Designing a minibinder against a bacterial histidine kinase

This site on a bacterial histidine kinase mixes aromatic and aliphatic side chains with glycines and acidic residues. A binder has to cover the nonpolar surface without stranding the neighbouring carboxylates and backbone groups away from water.

The target sequence is: MEKKKILVIDDEAGLTRMLKRVLEDTGKFEVKTENLGYDGLATARTFMPDLIILDVIMPDVEGGFLAAQIKEDAQLKSIPIVFFTATATKEDTAAYRGVIGGYPFLAKPVTVNELLACIKKVLGK

The starting binder, 67 residues in three helices, is: SPEAEELIRLIRETAAAAKEGGEKFARFMGDMLENISKLPPEEQRAHIRVLIKIARKELARARARNQ

Backbone model:
């Protein structure tokens, strides 16, 4: 069975390690993590994921700038991006039903159910 | 709306503060704003408020990097 490929770009190594474990334990996903925003574009090109989960605020590269690069990259622009951020609260998420400007947003901290539901909605599974 | 004007200002300042990639960032944000403009006005406000929170943090970080 072909697994969907997820790239998680977030500077918090403990978080990315946990997300990788949780998602891969479902048996449905192959997950690659990237803790340096600077490397995110190159890693995406090599991995060619079906979905990118992207932290908005990282110390080395602003997530909004990385997202802009991805959306203008000929090979990557069709890959859906889900933003993952501590900046938006759970109350904010409810007000916009988890989508801002056409992009899904997940508020940190996220439950396993919230994460999986978002992925299912984006990937259609 | 005053919120939309504030967000546009933050986008412009963030793009201008960037050493590289400001044009791509501005285009990306413009696409998001276009999608938001298609929503009922009360829903637009909710989206814009969250983007303002994010944009303020991004601008503050960009300015700190340029110090």
């Amino acid at each position: 069975m072909e697994k969907k490929k997820i790239l998680v770009i977030d500077d918090e190594a403990g978080l990315t390690r946990m997300l990788k474990r949780v998602l891969e334990d479902t048996g449905k996903f192959e997950v690659k993590t990237e803790n340096l925003g600077y490397d995110g574009l190159a890693t995406a090109r090599t991995f060619m994921p079906d979905l990118i989960i992207l932290d908005v605020i990282m110390p080395d590269v602003e997530g909004g700038f990385l997202a802009a690069q991805i959306k203008e990259d000929a090979q990557l622009k069709s890959i859906p991006i889900v933003f993952f951020t501590a900046t938006a609260t759970k109350e904010d998420t409810a007000a916009y039903r988890g989508v801002i400007g056409g992009y899904p947003f997940l508020a940190k901290p996220v439950t396993v159910n919230e994460l999986l539901a978002c992925i299912k909605k984006v990937l259609g599974k | 709306s005053p919120e939309a004007e504030e967000l546009i200002r933050l986008i412009r300042e963030t793009a201008a503060a960037a050493k590289e990639g400001g044009e791509k960032f501005a285009r990306f944000m413009g696409d998001m704003l276009e999608n938001i403009s298609k929503l009922p006005p009360e829903e637009q406000r909710a989206h814009i408020r969250v983007l303002i929170k994010i944009a303020r943090k991004e601008l503050a970080r960009a300015r700190a990097r340029n110090q």

The structures are computed, and each effect reflects a model's assessment of the interface rather than a measurement. Binder helix 2 lies across target F65, A68 and G101, while helix 3 runs from target Y96 past T87 to E62. Each variant is built on the parent sequence, meaning the best design so far.

With F25L+R27V+L51F, predicted affinity worsens sharply. In the parent, F25 rests on target G64 and F65, R27 pairs with target E72, and L51 meets target I100. The variant cannot be placed reliably, and the loss of a ring, the loss of a charge and the added bulk cannot be separated.

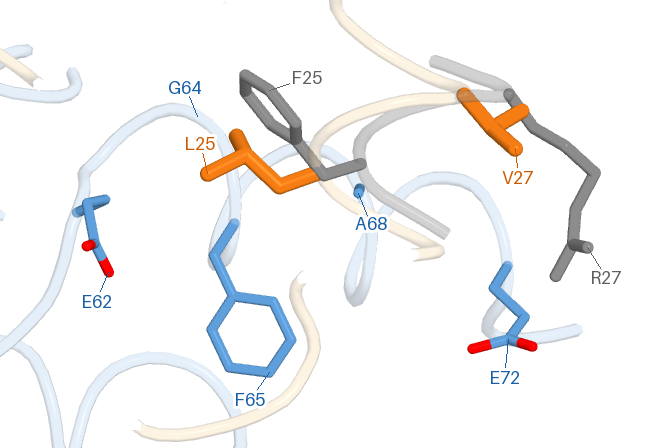
F25L and R27V near target G64, F65 and E72, with old side chains gray, new ones orange and target residues blue. In every panel, a dashed line is a polar contact in that particular model; the text counts only contacts that most of the models share.

For V50D, predicted affinity falls steeply. Binder V50 sits against target D92, Y96 and I100, and the aspartate variant finds no dependable pose. Partly burying a carboxylate beside target D92 probably incurs both desolvation and repulsion.

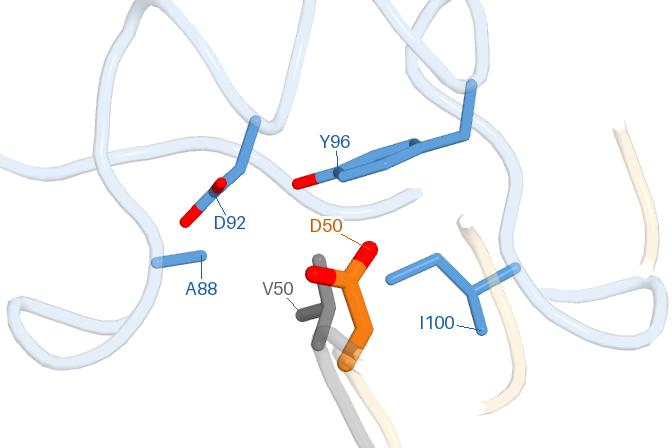
V50D laid onto the parent's pose, beside target D92, Y96 and I100.

M32L undermines the modelled interaction. The methionine on helix 2 reaches target I100, G101, Y103 and F105, whereas leucine keeps only G101 and Y103. Both are hydrophobic, so methionine's reach and flexibility seem to matter.

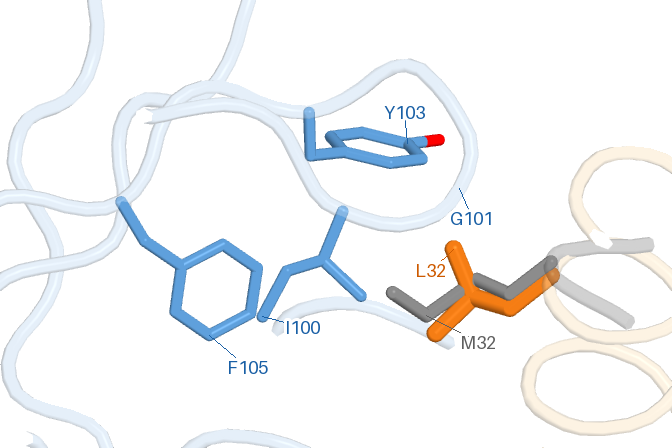
M32L with target I100, G101, Y103 and F105.

Should M32R be made, recognition is expected to deteriorate badly. No convincing complex emerges. Arginine has the length, but would presumably bring a charge into the largely nonpolar patch that methionine covers.

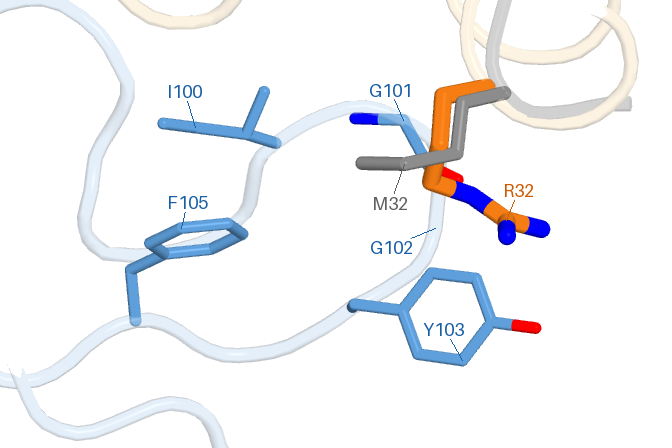
M32R laid onto the parent's pose, near target I100, Y103 and F105.

The binder carrying L51W greatly underperforms the parent in predicted binding. Its placement is uncertain, but the space where leucine on helix 3 meets target I100 may be too tight for an indole. The earlier variant containing L51F fits that reading.

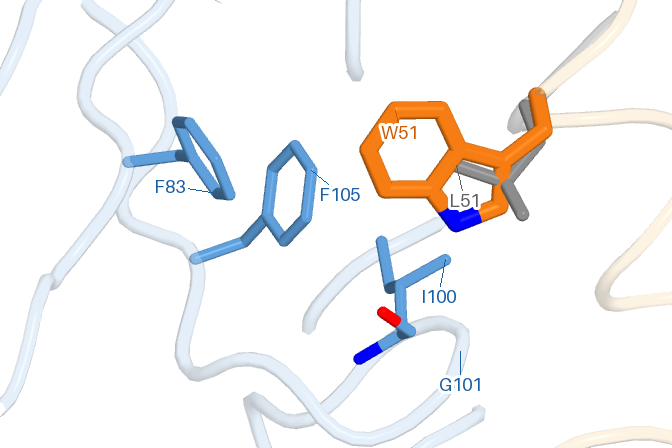
L51W with target F83, I100 and F105.

For M32A, computed binding is much worse. There is no trustworthy pose, and a methyl group could hardly span target I100 to F105. The three substitutions together suggest that binder position 32 needs both length and nonpolar character.

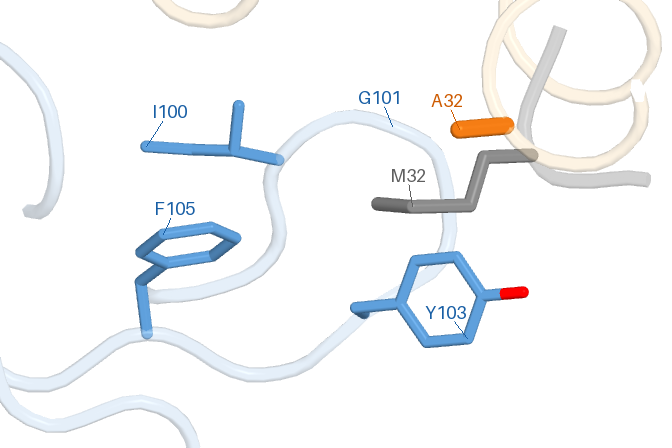
M32A with target I100, G101, Y103 and F105.

With A62I, predicted affinity improves. Alanine near the end of helix 3 only grazes target E62, while isoleucine packs against both E62 and F65, probably filling a gap at the interface edge. A62I joins the parent sequence.

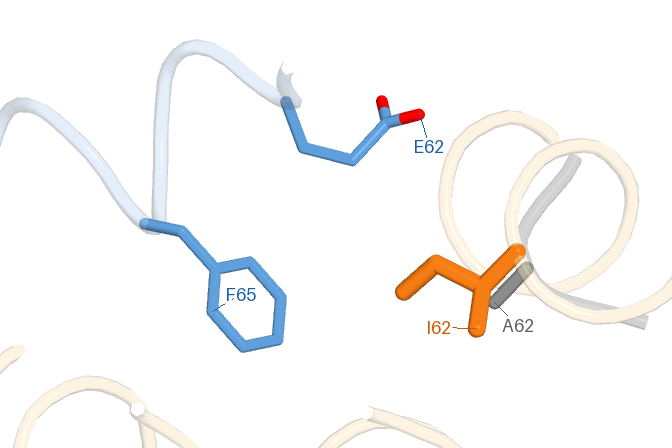
A62I beside target E62 and F65.

For F25Y, predicted affinity rises. Tyrosine covers target G64 and F65 just as phenylalanine does, so the contacts do not explain what the hydroxyl adds. The mutation is carried forward.

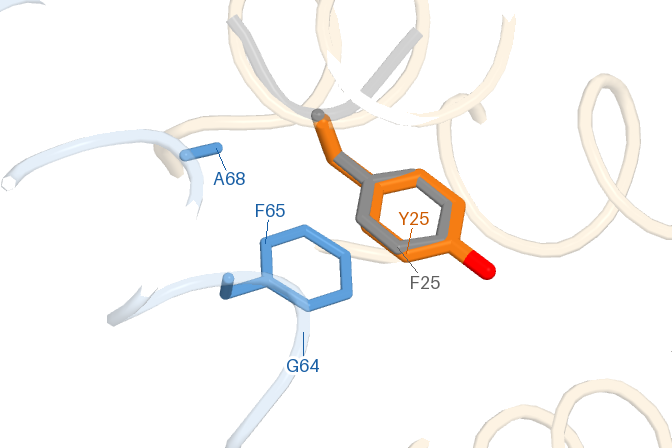
F25Y with target G64, F65 and A68.

K24R+R27L+F28N severely undermines the modelled interaction. In the parent, K24 and R27 engage target E72, and F28 nestles among target A67, A68, K71, F83 and Y103. The variant has no reliable pose. Trading that ring for a small amide is a likely cause, though the salt-bridging arginine goes too.

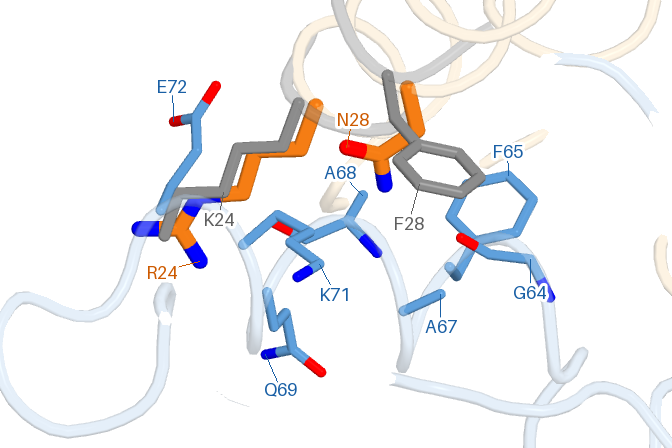
F28N and K24R laid onto the parent's pose, near target A67, A68, K71 and E72.

With Y25I, recognition is expected to deteriorate markedly. Isoleucine keeps target F65 but loses G64. Binder T14 and A18 also leave target F65, and binder F28 leaves target K71, which new contacts from binder K24 to target F65 and E72 do not offset. A flat ring apparently suits this glycine surface better than a branched chain.

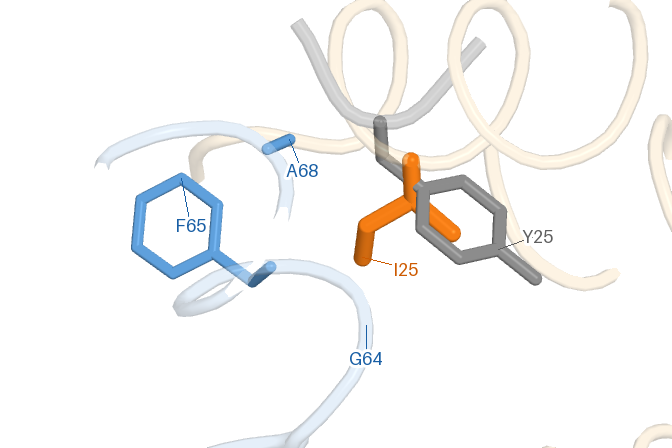
Y25I with target G64, F65 and A68.

The binder carrying E43Y roughly matches the parent in predicted binding. The glutamate on helix 3 has no steady partner, and tyrosine reaches target Y96, but binder V50 loses that same residue. One contact may simply replace another, and the mutation is not kept.

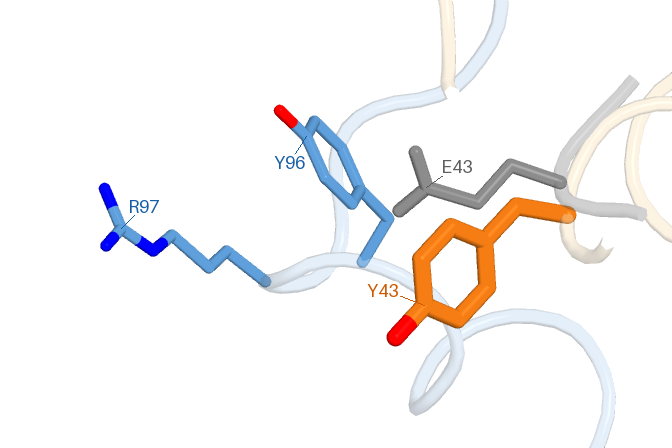
E43Y near target Y96 and R97.

For H47Q+R61N, computed binding is better. Glutamine preserves histidine's packing against target Y96 and I100 and its hydrogen bonds to the V99 and G101 backbone. Further along helix 3, asparagine largely gives up arginine's contacts with target I57, M58 and E62, including a salt bridge. The contacts do not explain the gain, and neither mutation is isolated. Both enter the parent sequence.

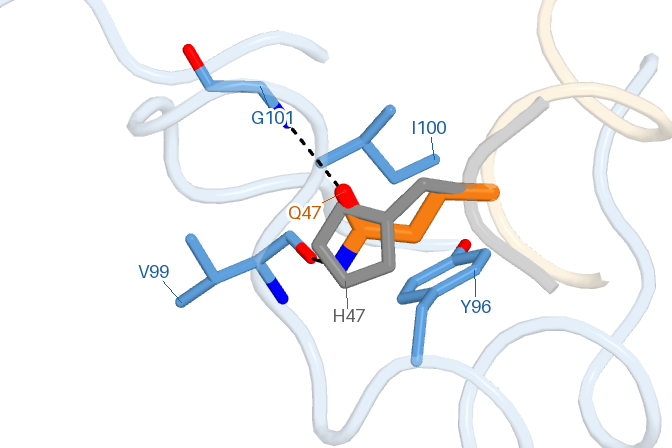
H47Q with target Y96, V99, I100 and G101.

With Q47M+K53H+I62H, predicted affinity worsens greatly. Binder M47 keeps the packing but loses both backbone hydrogen bonds. Binder H53 touches target T87 in place of lysine's salt bridge to target D92, and binder H62 hydrogen-bonds to target E62 but abandons F65. Any of these losses could contribute.

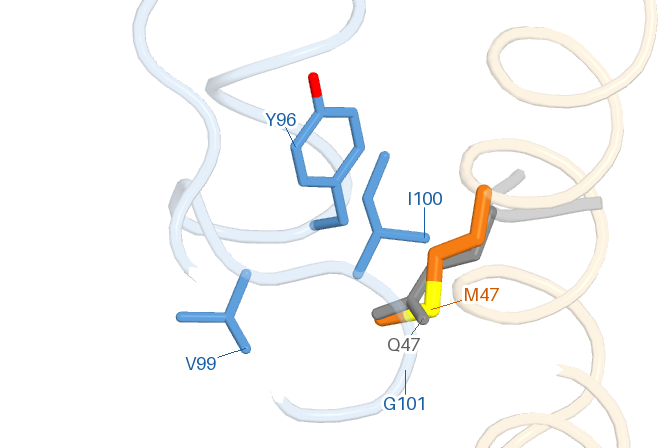
Q47M with target Y96, V99, I100 and G101.

For Y25F+Q47F+E58L, predicted affinity falls far below the parent's. Binder F25 keeps the ring contacts, while F47 packs without hydrogen-bonding to target V99 or G101. Binder L58 gains target I57 but loses glutamate's hydrogen bond to the target G64 backbone. Unsatisfied backbone groups are a plausible cost.

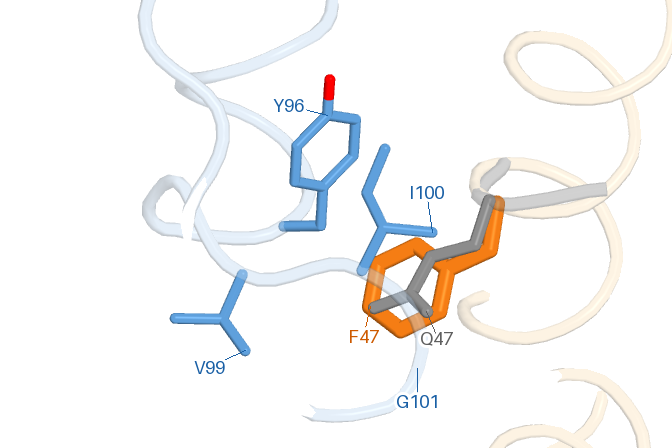
Q47F with target Y96, V99, I100 and G101.

E20T leaves the modelled interaction essentially undisturbed. Either side chain in this binder loop only brushes target F65, so there is probably little to gain or lose. The parent sequence stands.

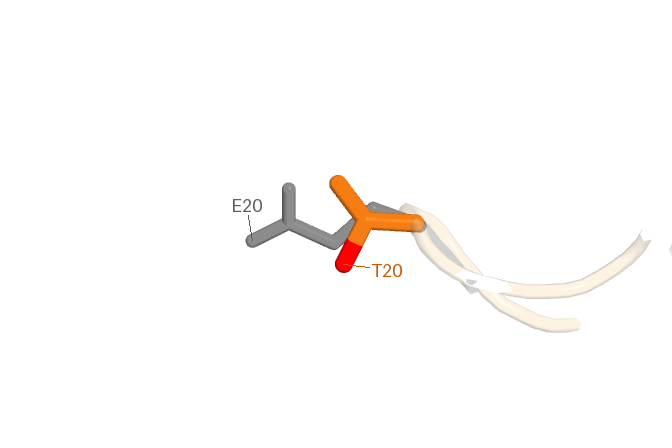
E20T, with no target residue near enough to draw.

Should Y25F+E58M be made, recognition is expected to continue about unaltered. The ring still covers target G64 and F65, and methionine exchanges the hydrogen bond to target G64 for packing against F65, perhaps offsetting the lost hydroxyl. Neither mutation is kept, but the result points to Q47F or E58L in the earlier triple variant.

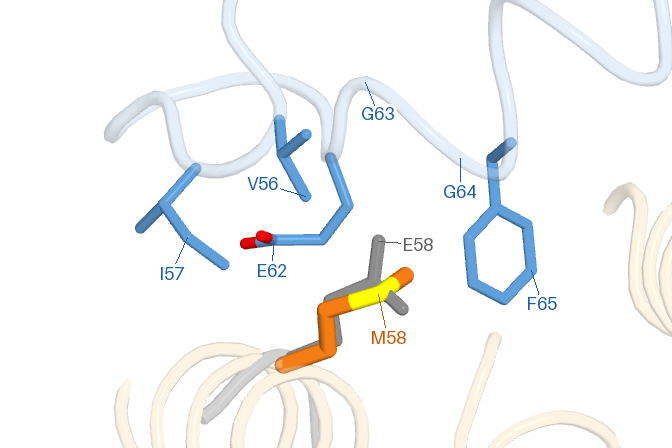
E58M near target I57, E62, G64 and F65.

The binder carrying E3D+L39A+P40S outperforms the parent in predicted binding. None of these positions holds a steady target contact, before or after. Elsewhere, binder E43 gains a salt bridge to target R97 and binder A46 settles against target A95 and Y96, while binder Q47 loses target Y96 and its hydrogen bond to V99. The two loop mutations may reseat the start of helix 3, although E3D on helix 1 cannot be excluded. All three are kept.

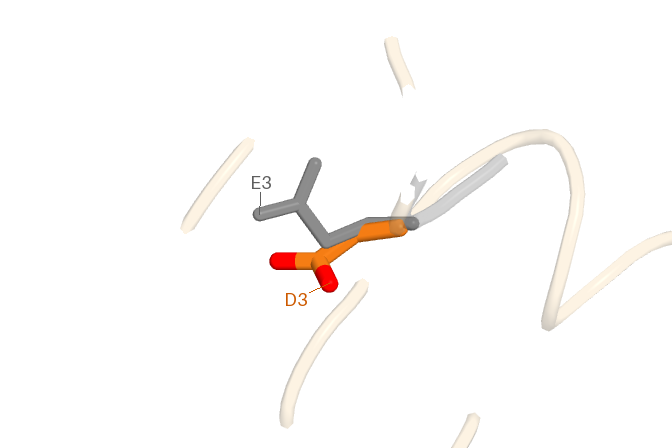
E3D, with no target residue near enough to draw.

For A18V+G21Y+V50H, computed binding is far worse. In the binder loop, V18 still meets target F65 and Y21 reaches target Q69. Binder H50 hydrogen-bonds to target T87 and Y96 but leaves D92, and binder Q47 regains Y96. Meanwhile binder Y25, M32 and I54 lose target G64, F105 and T87 respectively. The larger side chains may pry the existing packing apart.

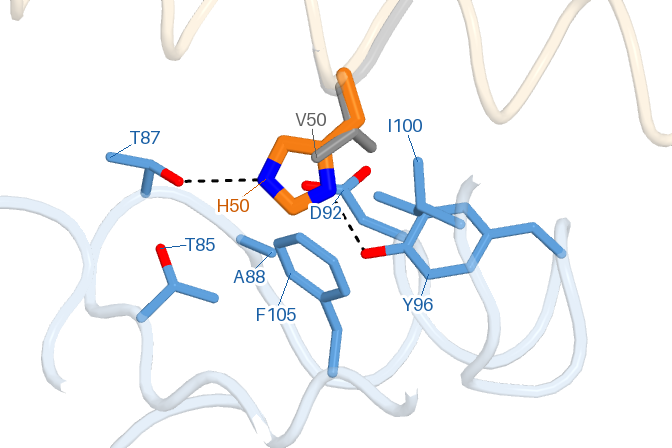
V50H with target T87, A88, D92, Y96 and I100.

The best design carries E3D+F25Y+L39A+P40S+H47Q+R61N+A62I. Its predicted binding is far better than the starting binder's, and its interface is modelled with confidence.

Its sequence is: SPDAEELIRLIRETAAAAKEGGEKYARFMGDMLENISKASPEEQRAQIRVLIKIARKELANIRARNQ

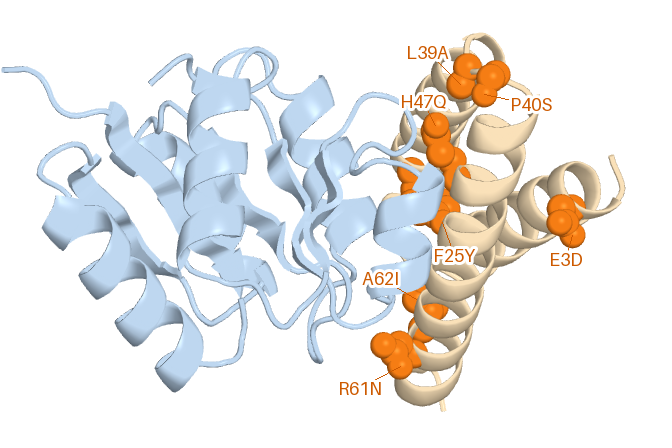
The final complex, with the target pale blue, the binder pale orange and side chains that differ from the start as orange spheres.

The predictions favor a closely fitted nonpolar core. On binder helix 2, that means an aromatic ring at 25, preferably tyrosine, over target G64 and F65, and methionine at 32 reaching target I100 and F105. Binder F28 also looks central, though it is never changed alone. On helix 3, they favor valine at 50 and leucine at 51 against target I100, and isoleucine at 62 against target F65.

Around that core, they favor a side chain at binder 47 that can hydrogen-bond to the target G101 backbone, and the best design has salt bridges from binder R27, E43, K53 and R65 to target E72, R97, D92 and E62 respectively. On the binder, they disfavor charge at 32 or 50, shortening at 32, loss of the ring at 25, and extra bulk at 51 and possibly 50.